# Designing a minibinder for ATP synthase subunit delta

The target is ATP synthase subunit delta from Gluconacetobacter diazotrophicus.

Target sequence: MERPTVVSGGTTTISIASVANGLPGRYATALYELAADRWLLNEVLPQAEALRGLIDGNADFRALLSDRTLDIKDITRALLAVLDAQGFGATIRHFVGVIARNRRLSQLPAILDALRAIAAAKRGEEVAEVVSAQPLTDLQRVQLQSRLAEAGYSRVNIQERVDAALLGGLVVRVGARLYDTSLRSRLTRLHHAMKGAA

Starting minibinder sequence: GEEEEEKEEKQYKKNLEFFKEKFEEFLEEKGIDLDDFLSPEQKEELEEKMEEFVEFFMEEYGGDIEENLEEFDLFLELFKLVFFAEYGDPLQ

This is the structural model for those sequences.
């Protein structure tokens, strides 16, 4: 029996619930959480998209994913060498390596598709705690929301706190993740990283 | 030669024991009892996965886990990822 998936109000996407229940969804959910906990979403998510594109556009790469004639250690070494040459970071490379060693390479496209869906759904569920030395002005608050949205946190609820002990600067915590911008230059770097759409 | 093989085998066993200790600490922290959660066949499979993970780690970084703790932290998290993805979350 198939449960109908219905788009409701709020942040719900139809595909997230059905994707999260399968093996590819479980791998994708866990990779998302690992990347989020290590503050690597802005690296891992674009690299996962790039990897999905590599699979679609490169027949030799696809052949490695389905090869049953080579030893799994040799396949893993070949995959990691290709990914390293293409500039993929350690998190994605080692994730592919463990997928390979666990003999789940045939699931990799589905895992990457599930990750895309999970990331889209999650962008509206994060809470940002912002700690500053002085209360944020209304303009600063709007600017921060906009920059967070441009970085992929489009539905983040900002919860403000003032801590004069900071002496200046801004600390932004999204979930368990922390951006410490106690110097203006760090806020400027965060602003530029978040401003890509403007 | 034989001396190099003995050193590598000794390092592998040390790494495997360290990895098992860290994973067992994780299981205790989460309150997971493998005897209740996994069949005997699945426990044997899990042991094989631990061995393969240690082999993979040593291929990538070589040497002693304790000399590569930051890299090991990533590998341990990836193993937990595989564990939950393959066997499900026992607390759910």
């Amino acid at each position: 029996m198939e449960r109908p998936t219905v788009v409701s109000g709020g942040t719900t996407t139809i595909s997230i619930a059905s994707v999260a229940n399968g093996l590819p969804g479980r791998y994708a959910t866990a990779l998302y959480e690992l990347a989020a906990d290590r503050w690597l979403l802005n690296e891992v998510l674009p690299q996962a998209e790039a990897l999905r594109g590599l699979i679609d556009g490169n027949a030799d790469f696809r052949a490695l994913l389905s090869d049953r004639t080579l030893d799994i250690k040799d396949i893993t070494r070949a995959l990691l060498a290709v990914l390293d040459a293409q500039g993929f970071g350690a998190t994605i490379r080692h994730f592919v390596g463990v997928i390979a060693r666990n003999r789940r390479l045939s699931q990799l496209p589905a895992i990457l598709d599930a990750l895309r869906a999970i990331a889209a759904a999650k962008r509206g569920e994060e809470v940002a705690e912002v700690v500053s030395a002085q209360p944020l002005t209304d303009l600063q608050r709007v600017q921060l929301q906009s920059r967070l949205a441009e970085a992929g946190y489009s539905r983040v609820n900002i919860q403000e706190r003032v801590d004069a002990a900071l002496l200046g600067g801004l600390v932004v915590r999204v979930g368990a993740r922390l951006y410490d911008t106690s110097l203006r230059s760090r806020l400027t770097r965060l602003h530029h990283a978040m401003k890509g759409a403007a | 030669g034989e001396e190099e093989e003995e050193k590598e085998e000794k390092q592998y066993k040390k790494n495997l024991e360290f990895f098992k200790e860290k994973f067992e600490e994780f299981l205790e922290e989460k309150g997971i009892d493998l005897d209740d959660f996994l069949s005997p066949e699945q426990k044997e499979e899990l042991e094989e996965k631990m061995e393969e993970f240690v082999e993979f780690f040593m291929e990538e970084y070589g040497g002693d886990i304790e000399e590569n703790l930051e890299e090991f932290d990533l590998f341990l998290e990836l193993f937990k990822l595989v564990f939950f993805a393959e066997y499900g979350d026992p607390l759910q």

All structures and binding effects described here are computed by a prediction model, not measured in a laboratory.

## 1. K49M

Q: Binder K49, in helix 2, hydrogen-bonds to target N102. What does K49M do?

A: Predicted binding is about unchanged, so the starting design remains the incumbent, the best so far. Methionine only grazes target N102, which suggests that the hydrogen bond contributes little.

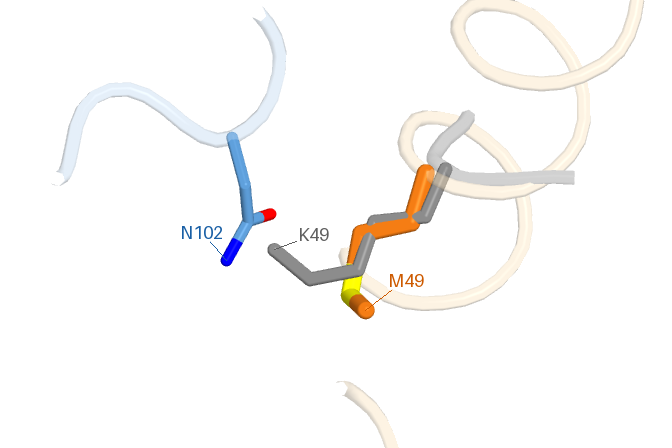
K49M beside target N102, with the old side chain in gray, the new one in orange and the target residue in blue. Throughout, dashed lines are the polar contacts of just the one model drawn; the text follows the consensus of the predictions, so the two can differ.

## 2. F53A

Q: Binder F53, in helix 2, rests against target V98. How does F53A fare?

A: This variant is expected to be a far weaker binder and is dropped. Alanine makes no lasting target contact, and binder F56 loses touch with target T76 and V98. A methyl group may be too small to support the surrounding packing.

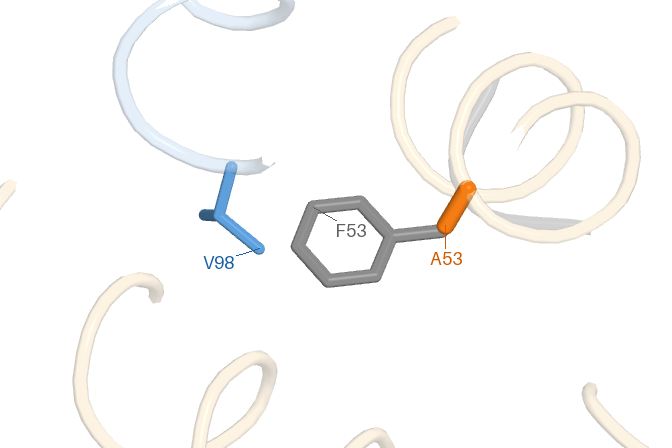
F53A with target V98.

## 3. E77D

Q: In helix 3, binder E77 lies against target L34. What happens when E77D shortens it while keeping its charge?

A: Predicted affinity is higher, and this variant becomes the incumbent. Aspartate still meets target L34 and adds a salt bridge to target R38, which binder D73 now engages too. The shorter side chain probably positions its carboxylate better for the arginine.

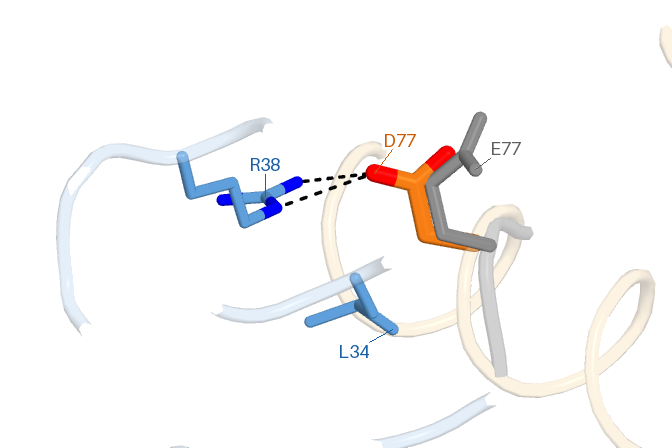
E77D with target L34 and R38.

## 4. A85G

Q: Binder A85, in helix 3, touches target R26 and Y27 and has a backbone hydrogen bond to R26. What follows from A85G?

A: Predicted binding is slightly improved, so A85G joins E77D in the incumbent. Glycine keeps the hydrogen bond but gives up the packing, while binder E52 and V82 settle against target R101 and V98, respectively. Removing the methyl may let the helices sit a little more comfortably.

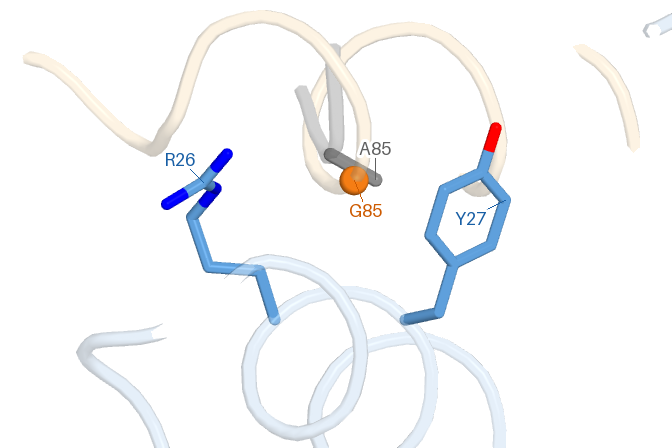
A85G with target R26 and Y27.

## 5. F56V

Q: From helix 2, binder F56 spreads across target T76, L80, G97, V98 and R101. What does F56V do?

A: Predicted affinity is about the same, and the incumbent stays. Valine retains only target R101 from that patch. New contacts from binder Y61 and L74 to target H94 may compensate, though the contacts do not clearly explain this tolerance.

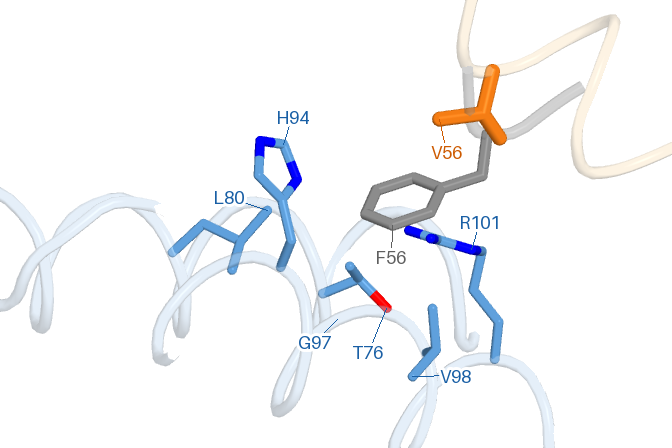
F56V with target T76, L80, H94, G97, V98 and R101.

## 6. D89E

Q: Binder D89 sits in a loop and has no persistent target contact. How does D89E compare?

A: Predicted binding is essentially unchanged, and D89 is retained. Glutamate also finds no regular partner, so its extra length probably matters little here.

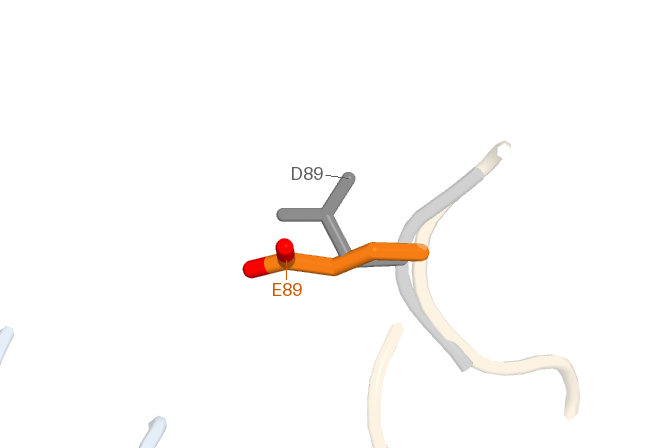
D89E, with no target residue near enough to show.

## 7. E60T

Q: Binder E60, in helix 2, leans on target H94 and hydrogen-bonds to it. What is the effect of E60T?

A: The variant is expected to bind about as well as the incumbent, which stays. Threonine hardly reaches target H94, suggesting that the glutamate's interaction is dispensable.

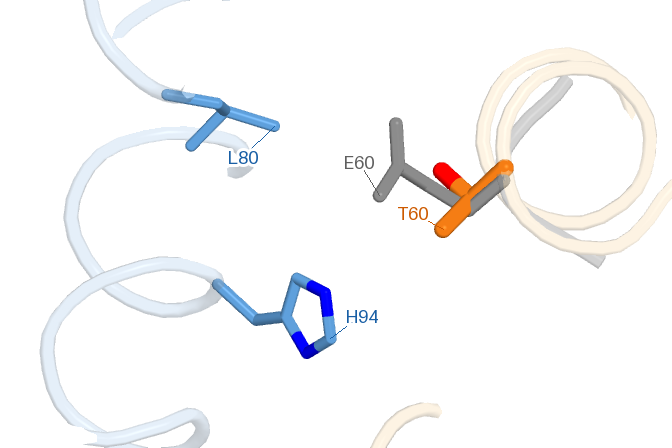
E60T with target L80 and H94.

## 8. L81Y

Q: Binder L81, in helix 3, nestles among target Y27, A30, L31 and F95. What comes of L81Y?

A: The substitution is predicted to destabilize the complex greatly and is discarded. Tyrosine keeps target A30 but otherwise shifts to E33 and L34, with a hydrogen bond to target D37. The ring is probably too large for the hydrophobic pocket, and its new contacts appear to be poor compensation.

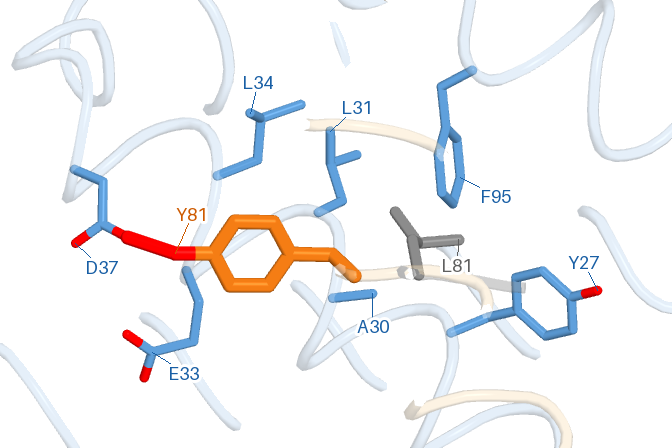
L81Y with target Y27, A30, L31, E33, L34, D37 and F95.

## 9. E60N

Q: E60N puts a shorter, neutral amide where binder E60 touches and hydrogen-bonds to target H94. How does the complex respond?

A: Predicted affinity barely moves, leaving the incumbent in place. Asparagine touches target H94 without the hydrogen bond, while binder Y61 gains one to that histidine. A negative charge seems unnecessary here.

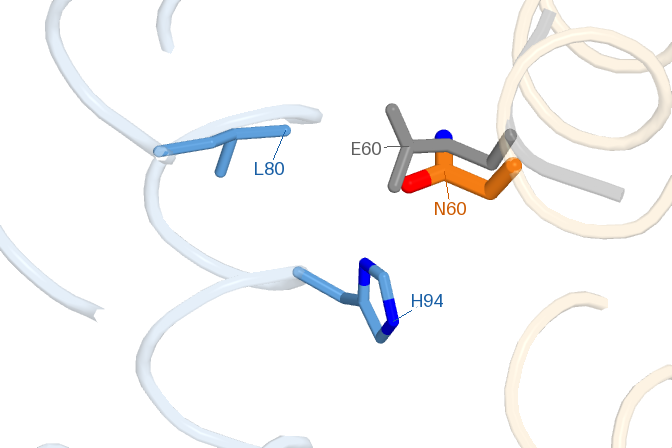
E60N with target L80 and H94.

## 10. L74Y

Q: Binder L74, in helix 3, fits against target R38, A90 and T91. What does L74Y do?

A: Predicted binding is reduced, so leucine stays. Tyrosine still meets target R38, but trades A90 and T91 for packing and a hydrogen bond with target H94. Binder F56 also loses target T76 and R101. The bulky ring may disturb the fit more than its hydrogen bond can repay.

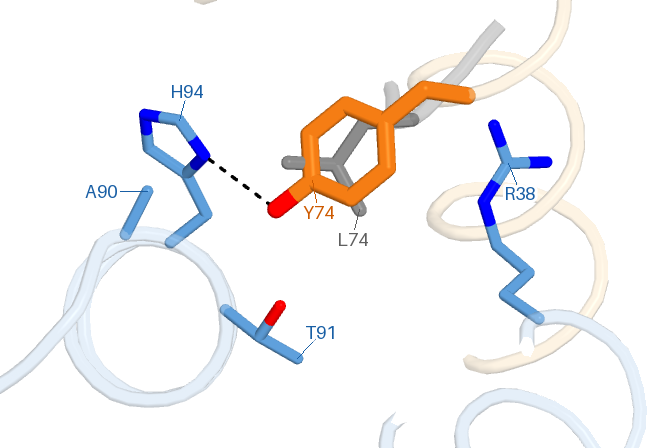
L74Y with target R38, A90, T91 and H94.

## 11. E60H

Q: What if binder E60, with its contact and hydrogen bond to target H94, takes on a ring through E60H?

A: The complex is predicted to be about equally stable, and the substitution is not kept. Histidine preserves both interactions. Since threonine and asparagine fare similarly, this position appears permissive.

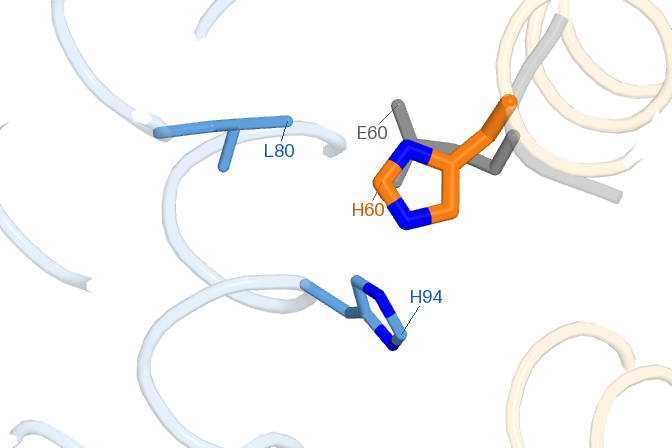
E60H with target L80 and H94.

## 12. E55Y

Q: Binder E55, in helix 2, forms salt bridges with target K73 and R101. How does E55Y fare?

A: The incumbent remains, as predicted binding is roughly unchanged. Tyrosine forfeits the bridges and only brushes target R101. Salt bridges exposed to water often add little net stability, which may be the case here.

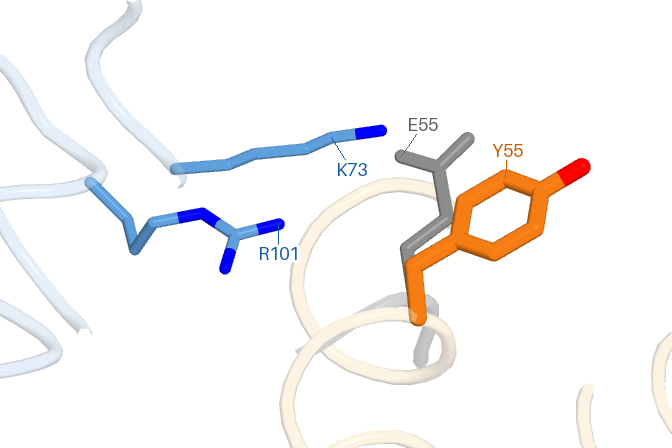
E55Y with target K73 and R101.

## 13. L74Q

Q: L74Q places a polar amide where binder L74 meets target R38, A90 and T91. What is the result?

A: Predicted affinity is lower, and the variant is set aside. Glutamine makes only glancing contact with target R38, and binder L78 loses target L34. Taken with L74Y, this suggests that the site prefers a moderately sized nonpolar side chain.

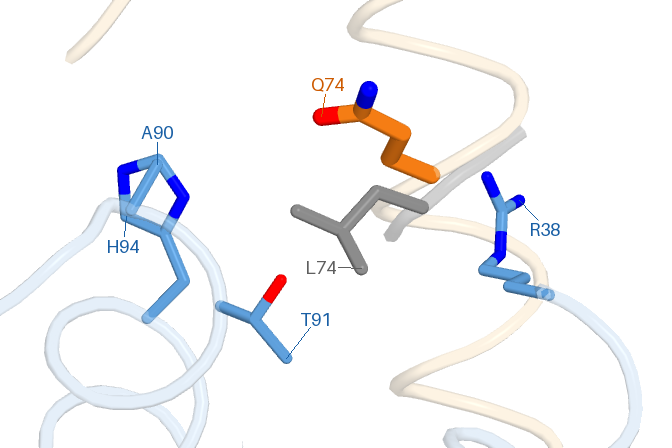
L74Q with target R38, A90, T91 and H94.

## 14. F56E

Q: Binder F56 covers target T76, L80, G97, V98 and R101. What happens when F56E introduces a charge?

A: The variant is expected to be a slightly weaker binder and is not adopted. Glutamate lies against target R101 and forms a salt bridge with it, while binder E52 loses its own bridge to that arginine. The new pair may merely replace an old one while placing a charge beside a largely nonpolar patch.

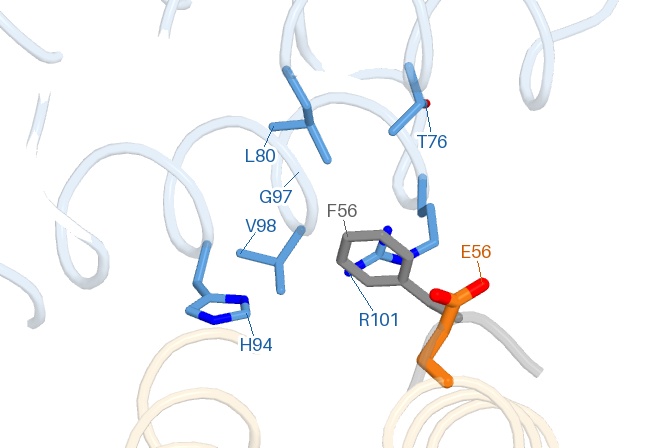
F56E with target T76, L80, H94, G97, V98 and R101.

## 15. F56L

Q: F56L swaps the binder's ring over that same target patch for an aliphatic side chain. How does it compare?

A: Predicted binding holds about steady, and F56 stays. Leucine contacts just target G97 and V98. Across the valine, glutamate and leucine variants, nonpolar character seems to matter more than the area covered.

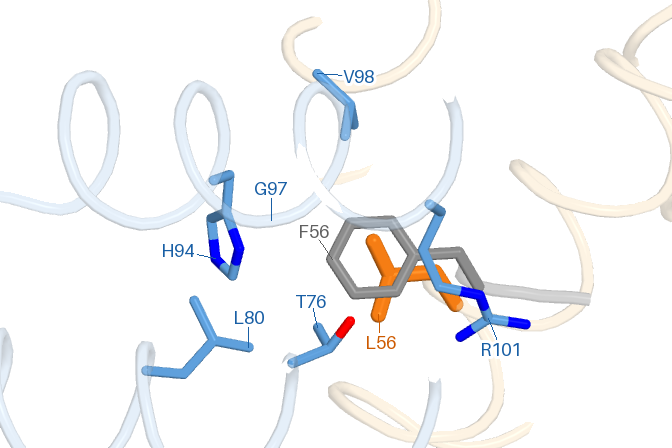
F56L with target T76, L80, H94, G97, V98 and R101.

## 16. F53V

Q: Binder F53 contacts target V98. What does F53V, with its smaller, branched side chain, do?

A: The substitution is predicted to stabilize the complex and joins E77D and A85G in the incumbent. Valine has no sustained target contact, but binder F56 now reaches target H94. Valine may supply support that alanine lacks while leaving its neighbours more room than phenylalanine does. This is tentative, especially as F53A was made in the starting design.

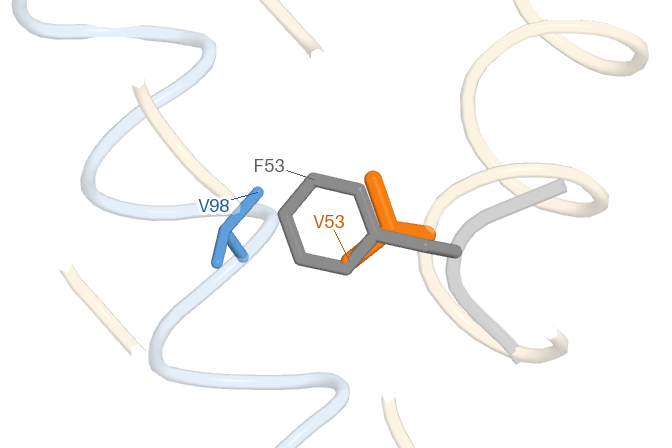
F53V with target V98.

## 17. D73T

Q: Binder D73, in helix 3, forms a salt bridge with target R38. What follows from D73T?

A: Predicted affinity is similar, so aspartate is retained. Threonine engages target R38 through side-chain and backbone hydrogen bonds, and binder E70 gains a salt bridge to it. These interactions plausibly offset the lost one.

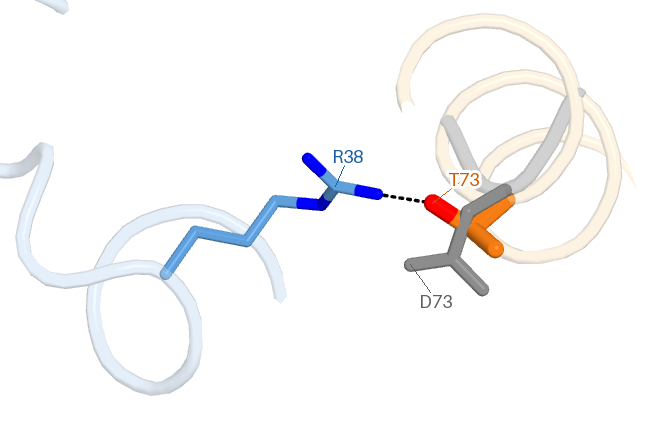
D73T with target R38.

## The final design

The best design overall carries F53V, E77D and A85G. It is expected to be a far stronger binder than the starting design, and its interface is predicted with confidence.

Final sequence: GEEEEEKEEKQYKKNLEFFKEKFEEFLEEKGIDLDDFLSPEQKEELEEKMEEVVEFFMEEYGGDIEENLEEFDLFLDLFKLVFFGEYGDPLQ

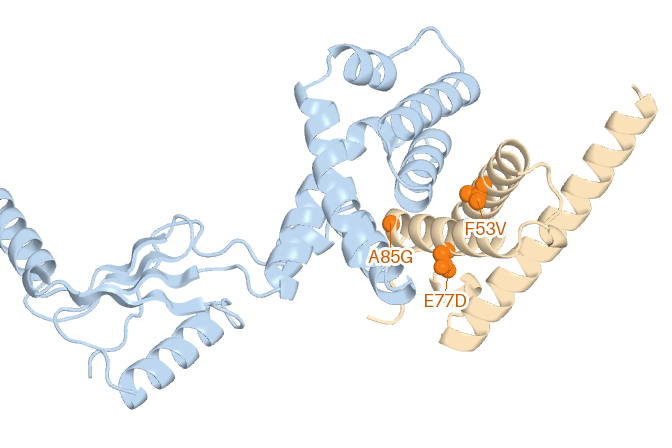
The final complex, with the target in pale blue, the binder in pale orange and side chains that differ from the start as orange spheres.

## What this target wants from a binder

The predictions favor a nonpolar core presented by binder helices 2 and 3. Binder L81 fits among target Y27, A30, L31 and F95, and binder L74 meets target R38 and T91. Leucine is preferred over the alternatives tried at both positions. Binder F56 covers the patch around target G97 and V98, where valine and leucine are also tolerated. Binder F75 and L78 complete the core near target H94, though neither is varied.

Around this core, the predictions favor aspartate at binder position 77 facing target R38, valine at binder position 53 and, slightly, glycine at 85. Binder E52, E55, E59 and E86 complement the target's positive charges, but individual polar contacts often seem replaceable: binder positions 49, 55, 60 and 73 all tolerate the substitutions tried.

In the binder, the predictions argue most strongly against tyrosine at 81 and alanine at 53, plainly against tyrosine or glutamine at 74, and mildly against glutamate at 56.